# Nanobody mutations at the surface of a Mycoplasmatota thioredoxin

The target was a thioredoxin family protein from Mycoplasmatota, possibly one domain of a longer chain.

Target sequence: MSTKIKETTKSGIFPAITNDKQALVVFHQKNCGACIMLEPVLEKLVEKKDVVVYKVDIHNDMEYTREVGIQGTPTILVYEFGKLVNTLVGYRSLDQLLKAL

Starting nanobody: EVQLVESGGRLVRTGGSLRLSCAASGFTISTYDLGWFRQAPGKEREVVAAISSDGDLTWHADFVKGRFTISRDNAKNTVYLQMNSLKPEDTAVYYCAAWDPDYSSTDGSGKRYWGQGTQVTVSS

The two are predicted to dock like this:
Amino acid sequence: MSTKIKETTKSGIFPAITNDKQALVVFHQKNCGACIMLEPVLEKLVEKKDVVVYKVDIHNDMEYTREVGIQGTPTILVYEFGKLVNTLVGYRSLDQLLKAL
Amino acid sequence: EVQLVESGGRLVRTGGSLRLSCAASGFTISTYDLGWFRQAPGKEREVVAAISSDGDLTWHADFVKGRFTISRDNAKNTVYLQMNSLKPEDTAVYYCAAWDPDYSSTDGSGKRYWGQGTQVTVSS
């Protein structure tokens, strides 16, 4: 896992994310096939773009998951300097992610 | 009447090879992501490999990388796991699964199919 991809919880994201030019908060869960397939996409993304990825296992932070209103995984929140600018529900290819950043 | 049926599990010696098959009926695999999972006694089920619906993207767990290869044959409605250089640690029941390539619901609802499993035993 790249040093730009961090498995964490809400407390590991805020306020640190305010210093990231671009960041993704990716909600995932164990045995989620789409989440599994997203992993190599995220690795390629952080090689091509100056983006930090915070991964949150929905079962490791159920309060944050509920707060955001996550109903399915993967769900990708796109942040710019700590401000939420886009929400992507479901798997995205590398090309789709690059267009959404 | 959706079914996934694994076959090919058997006893093999360390260093041997084995090919698992998983045939789908009641649905067409072409629009699903597919994977192989395994569960050893007393352990949690773990993902071994996965392949995208279009076949362009594969993923293999680090503990099998270079040894196992997932593939699919949409014409036969079947997914395979080629297992080489087998180790005793690979002993487990192997399950195939199919899931919606888009996302999984947080409450466990939605389209996900599992096979009944096939036993692979690797002896020294």

The site comprised the target loop carrying Gln29, Asn31 and Cys32, the following helix with its hydrophobic Ile36, Met37 and Pro40, and neighbouring segments around Ile58, Ile70 to Thr73, and Tyr91. The nanobody laid CDR2 and part of its framework against the helix, while CDR3 ran along the loops. Numbering is sequential along each chain and follows no antibody scheme.

All structures and binding outcomes here were computed from models of the complex, not measured. Each mutant was built on the current lead, initially the starting nanobody, and compared with it.

## Trp99Tyr/Asp100Ile

In CDR3, Trp99 rested on target Gly33, while Asp100 had no consistent partner. The double mutant ranked worse and could not be placed reliably on the target. Glycine leaves backbone exposed that a broad indole may cover better than tyrosine does, but the two mutations were not separated.

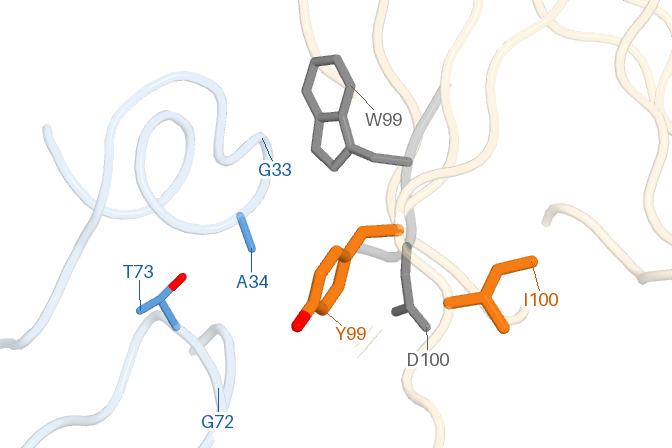
Trp99Tyr/Asp100Ile near target Gly33, Ala34, Gly72 and Thr73, with old side chains gray, new ones orange and target residues blue. Dashes in these pictures mark polar contacts in a single prediction; only those that persist from model to model count as bonds in the text.

## Ala50Thr/Ser105Gly

Ala50 in CDR2 grazed target Ile36 and Met37, and the backbone of CDR3 Ser105 hydrogen-bonded to target Gln29. Changing both was predicted to be damaging. No dependable binding mode emerged; a branched threonine may have crowded the helix, or glycine may have loosened the loop.

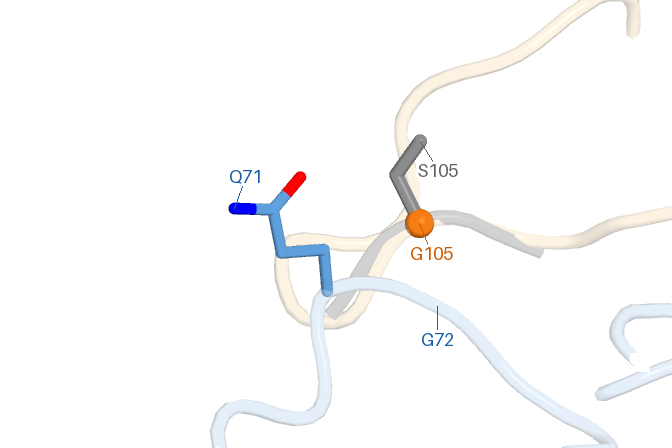
Ser105Gly beside target Gln71 and Gly72.

## Ile51Thr/Ser104Arg

Ile51 in CDR2 only brushed target Met37, whereas Ser104 in CDR3 lay against target Cys32 and shared a backbone hydrogen bond with Thr73. This mutant ranked worse, and its placement was uncertain. The closer involvement of Ser104 made it the likelier culprit, though the pair alone could not show that.

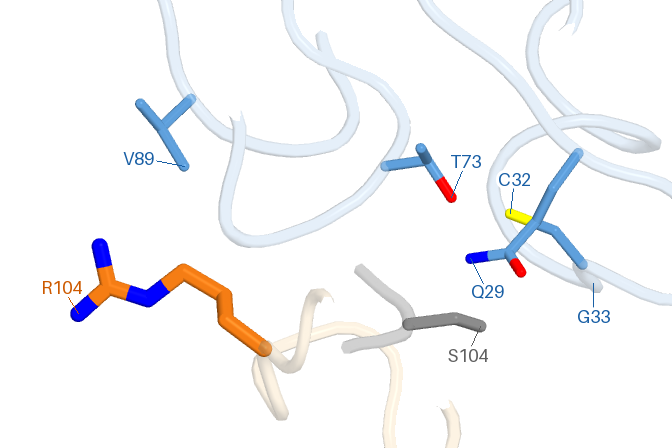
Ser104Arg laid onto the earlier design's pose, among target Gln29, Cys32, Thr73 and Val89.

## Ser104Arg

Here the serine facing target Cys32 and Thr73 was replaced by itself. The single mutation was predicted to be damaging and gave no convincing complex, so it needed no help from Ile51Thr. In this lead, arginine perhaps disturbed the way CDR3 sat against the target backbone.

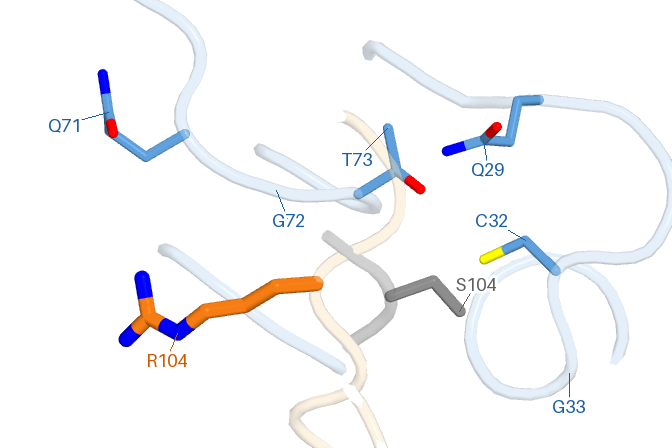
Ser104Arg with target Gln29, Cys32, Gly33 and Gln71 to Thr73.

## Thr106Leu

Thr106 in CDR3 nestled among target Ile58, Ile70, Gln71 and Gly72, hydrogen-bonding to the Gln71 backbone through both its own backbone and its hydroxyl. Leucine was predicted to be tolerated, without displacing the current lead. It kept the packing and the backbone bond, suggesting that the hydroxyl was dispensable or that extra hydrophobic surface made up for it.

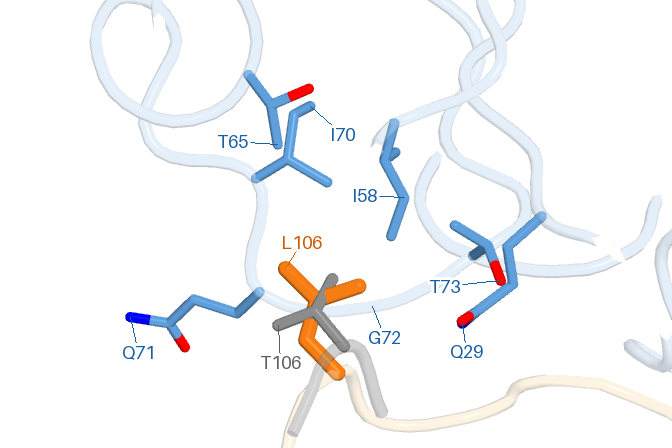
Thr106Leu among target Ile58, Ile70, Gln71 and Gly72.

## Ala50Leu

The methyl group of binder Ala50 just reached target Ile36 and Met37. With leucine there, the mutant ranked worse and had no well-defined pose. Taken with the earlier threonine-containing mutant, this suggested limited room, even for a side chain whose chemistry matched the helix.

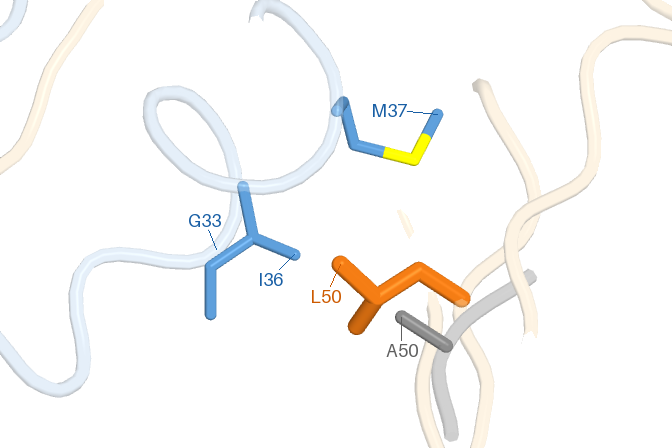
Ala50Leu opposite target Gly33, Ile36 and Met37.

## Asp33Ser/Ser104Gly

Asp33 in CDR1 made marginal contact with target Met37, and binder Ser104 met target Cys32 and Thr73. The mutant was predicted to bind more weakly, in no trustworthy orientation. Glycine can still form backbone bonds, but its flexibility may have made them costlier; a contribution from Asp33Ser could not be excluded.

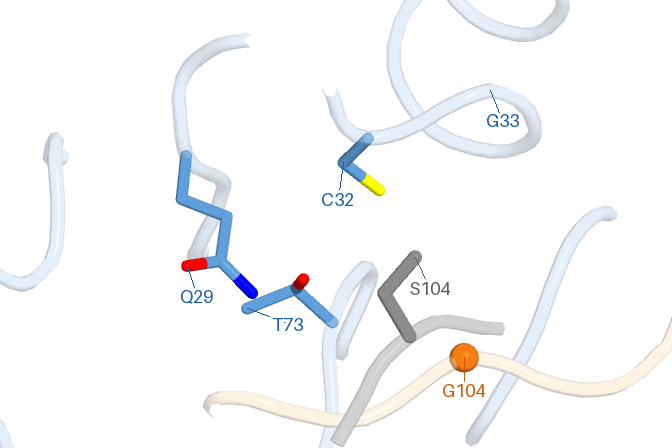
Ser104Gly near target Gln29, Cys32, Gly33 and Thr73.

## Ser52Asn

Ser52 in CDR2 sat at the edge of contact with target Met37. Asparagine was predicted to be advantageous, and this mutant became the current lead. The new side chain touched Met37 just as lightly, so the contacts did not explain the gain. An effect on the shape of the CDR2 turn was one possibility.

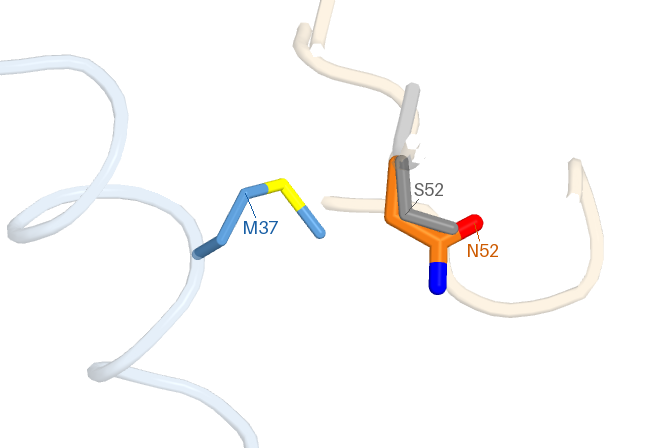
Ser52Asn beside target Met37.

## Arg112Leu

Arg112, late in CDR3, donated a hydrogen bond to the backbone of target Asn31. The leucine mutant ranked worse. Leucine's side chain cannot make that bond and only skimmed Asn31. Binder Phe37 also came away from Asn31, and the Thr106 hydroxyl lost its bond to target Gln71, so arginine probably helped seat this lead more broadly.

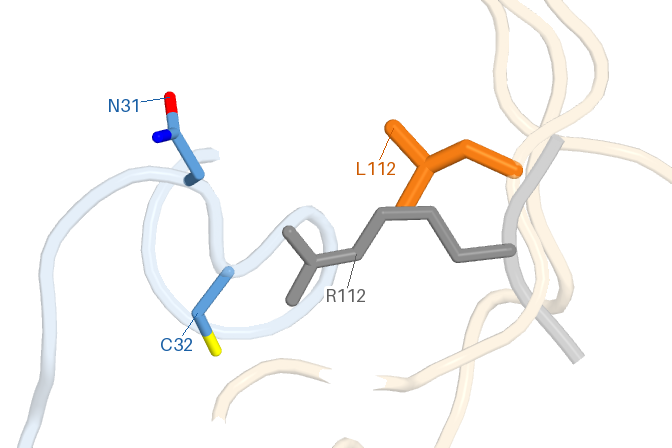
Arg112Leu next to target Asn31 and Cys32.

## Ile51Gly/Asn52Ser

Both CDR2 residues lay on the fringe of target Met37, and the second mutation restored the starting serine. The pair ranked far worse, with no credible docking. Giving up asparagine presumably cost something, and glycine may have removed internal support for CDR2.

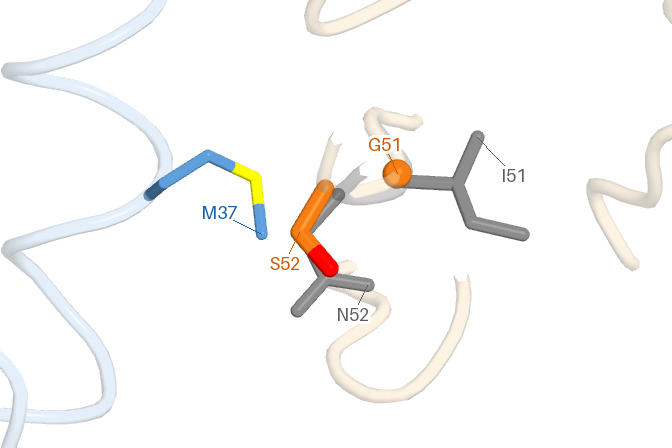
Ile51Gly/Asn52Ser near target Met37.

## Leu57Ile/Asp102Gly

Leu57 in CDR2 covered target Met37 and Pro40, while Asp102 in CDR3 paired backbone to backbone with target Tyr91. Together the mutations were predicted to be severely damaging, and the complex was left unresolved. Isoleucine branches closer to the backbone and may have fitted the helix poorly, or glycine may have slackened CDR3.

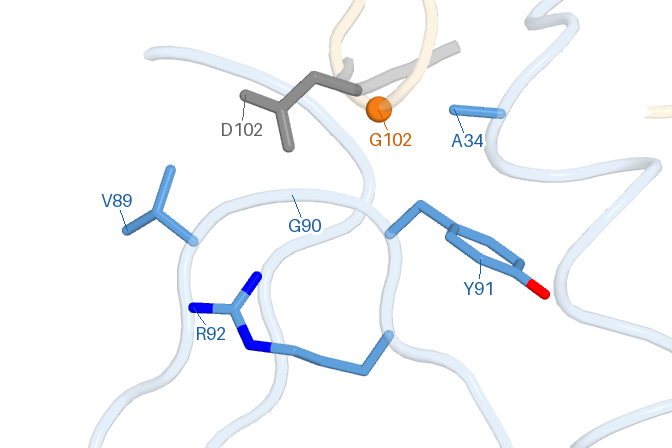
Asp102Gly with target Ala34 and Val89 to Arg92.

## Thr106Leu with Asn52 present

In the current lead, Thr106 still contacted target Ile58 and Ile70 to Gly72. Leucine again ranked about level and was not carried forward. It preserved those contacts and the backbone bond to Gln71, supporting the view that this position did not require a hydroxyl.

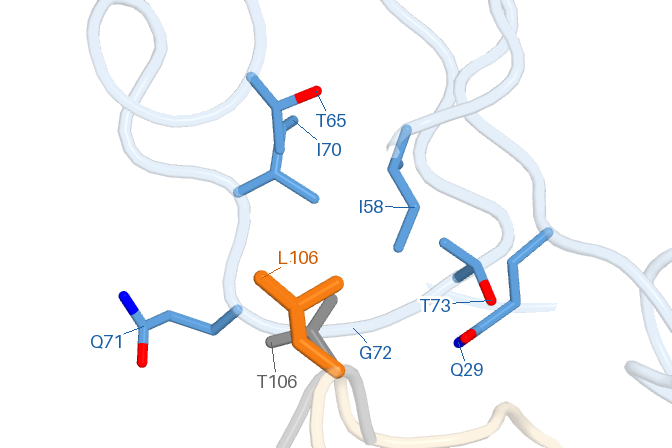
Thr106Leu surrounded by target Gln29, Ile58, Thr65 and Ile70 to Thr73.

## Asn52Ser/Arg112Val

Binder Asn52 lightly touched target Met37, and Arg112 bonded to the backbone of target Asn31. Much weaker binding was predicted for the double mutant, which found no reliable pose. The earlier single mutations suggested that losses at both positions had combined, although valine was not tested alone.

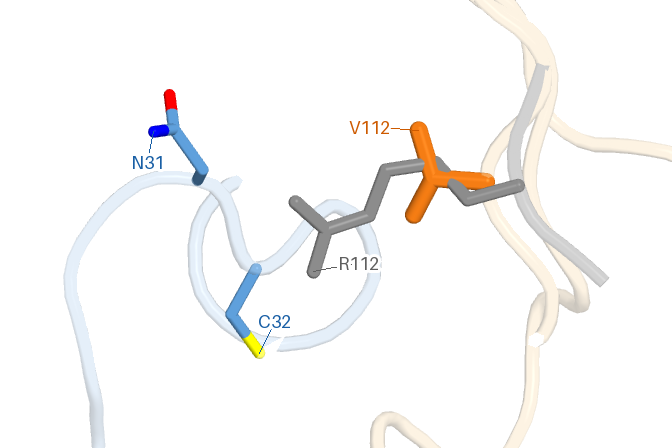
Arg112Val beside target Asn31 and Cys32.

## Thr106Lys

This mutation put a charge where binder Thr106 met target Ile58, Ile70, Gln71 and Gly72. It ranked worse. The nanobody shifted, and Lys106 exchanged the old contacts for a backbone bond with target Thr73. Binder Phe37, Asp102 and Tyr103 lost their respective contacts with target Asn31, Tyr91 and Gly72. The cost of burying an ammonium group beside isoleucines may have driven the move.

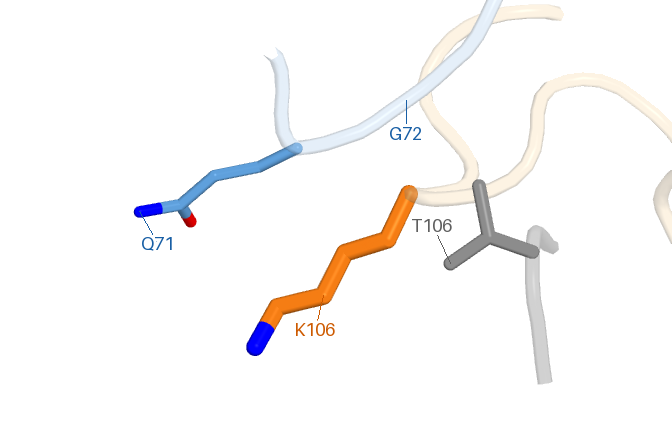
Thr106Lys near target Gln71 and Gly72, with the old binder laid onto the new pose.

## Leu57Ile/Thr58Val

In CDR2, Leu57 pressed against target Met37 and Pro40, which Thr58 only grazed. These conservative mutations ranked far worse and left the binding mode uncertain. Both mutants containing Leu57Ile had thus fared very poorly, which pointed to leucine's shape without isolating it.

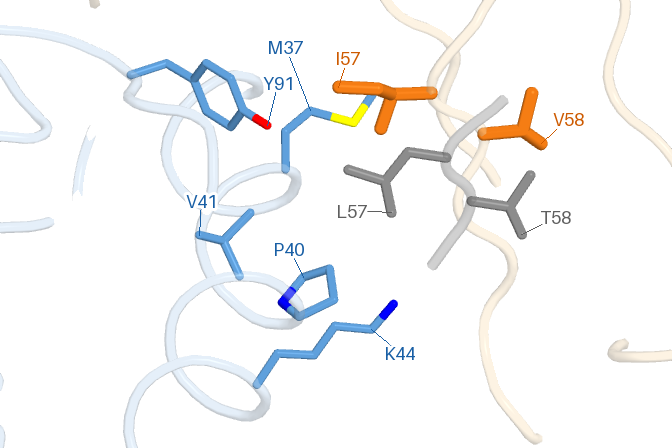
Leu57Ile/Thr58Val facing target Met37, Pro40, Val41, Lys44 and Tyr91.

## Leu34Met/Lys111Val

Neither Leu34 in CDR1 nor Lys111 in CDR3 had a persistent target contact. The mutant was predicted to bind more tightly and became the current lead, retaining Asn52.

The new residues did not engage the target steadily either. However, binder Trp99 gained a hydrogen bond to the backbone of target Asn31 and packing against Ile36, while the side chains of binder Thr106 and Arg112 lost their bonds to target Gln71 and Asn31. The benefit was probably an indirect resettling of CDR3, for which neither mutation could be credited alone.

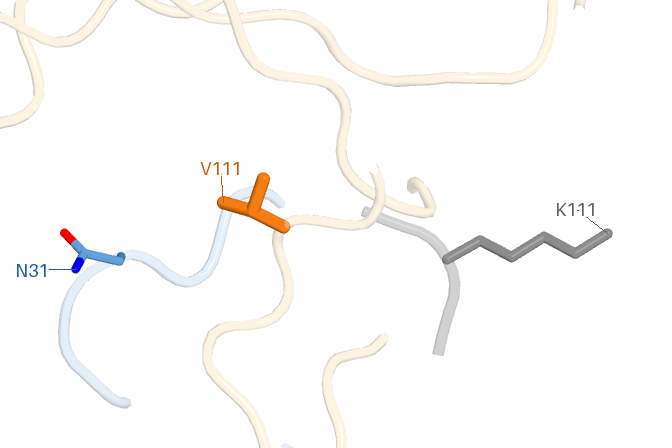
Lys111Val near target Asn31, with the old binder laid onto the new pose.

## Asp102Phe

Binder Asp102 held target Tyr91 through a bond between their backbones. Phenylalanine was predicted to be tolerated, and the current lead stood. The bond survived and the ring settled on target Val89 and Gly90, but a salt bridge between binder Glu44 and target Lys30 disappeared. Gain and loss may have cancelled.

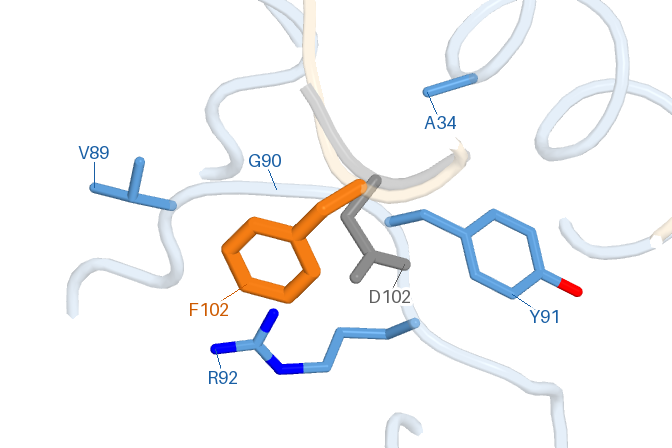
Asp102Phe alongside target Val89, Gly90 and Tyr91.

## Thr106Pro

Binder Thr106 now lay against target Ile58, Ile70 and Gln71, with a backbone bond to the last. Proline left the ranking essentially unchanged and was not kept. Lacking an amide hydrogen, it lost the bond and touched only Gln71, while binder Ser109 gained contact with target Asn31. That contact may have compensated, or the threonine mattered less than its packing implied.

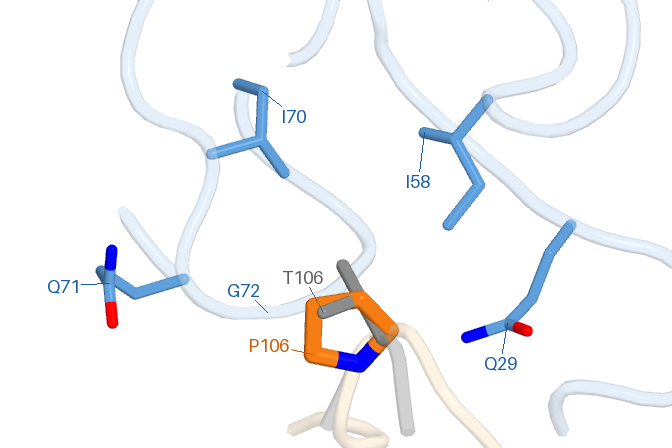
Thr106Pro among target Ile58, Ile70, Gln71 and Gly72.

## Ser104Lys

Binder Ser104 still leaned on target Cys32 and paired with the backbone of Thr73. Lysine was predicted to be advantageous, and the mutant became the current lead.

Lys104 only brushed target Gln71, Gly72 and Val89. Binder Ser109 gained packing on target Asn31, but Asp102 and Thr106 lost their backbone bonds to target Tyr91 and Gln71, and binder Tyr103 left target Gly72. These contacts did not readily explain the improvement. Arginine had ranked worse here in the starting nanobody, so the difference could lie in the side chains themselves or in the intervening mutations.

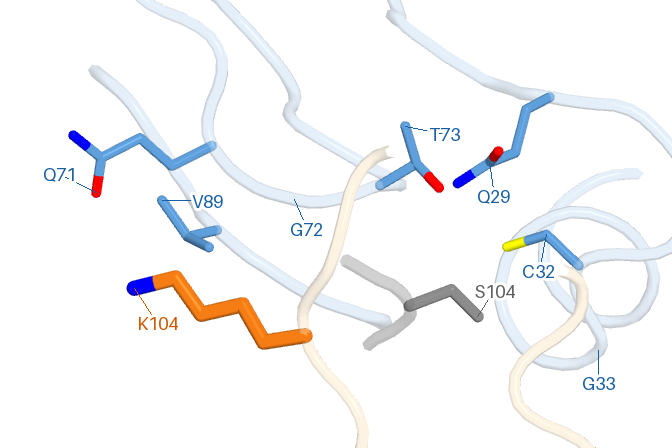
Ser104Lys with target Cys32, Gln71, Gly72, Thr73 and Val89.

## The final design and what the target favored

The best design overall carried Leu34Met/Ser52Asn/Ser104Lys/Lys111Val. It ranked far better than the start, and its interface was predicted with confidence.

Final nanobody: EVQLVESGGRLVRTGGSLRLSCAASGFTISTYDMGWFRQAPGKEREVVAAINSDGDLTWHADFVKGRFTISRDNAKNTVYLQMNSLKPEDTAVYYCAAWDPDYKSTDGSGVRYWGQGTQVTVSS

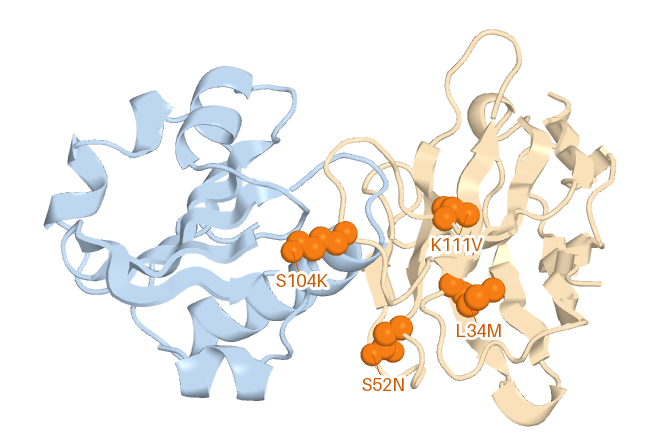
The whole final complex, with the target pale blue, the binder pale orange and side chains that differ from the start as orange spheres.

The predictions favored close, mostly hydrophobic cover of the target helix. Binder Val47, Trp59 and Trp99 gathered around target Ile36, with Trp59 also reaching Glu39 and Trp99 lying over Gly33. Binder Leu57 covered target Met37 and Pro40, and Asn52, preferred over serine, rested on Met37 in the final model. Target Asn31 was the other focus, receiving packing from binder Phe37 and Ser109 and hydrogen bonds from Trp99 and the Val47 backbone.

Along the loops, the backbone of binder Ser105 bonded to target Gln29, and position 106 accepted uncharged threonine, leucine or proline near target Gln71. Position 102 took aspartate or phenylalanine. Met34 and Val111 were favored as a pair despite lacking steady contacts, and lysine at 104 was favored with that pair and Asn52 present.

The predictions argued against a bulky residue at binder position 50, lysine at 106, arginine at 104 in the starting background, and removing Arg112 while it bonded to target Asn31. Leu57Ile, Trp99Tyr and new glycines in CDR2 or CDR3 also looked unfavorable, although that evidence came only from double mutants.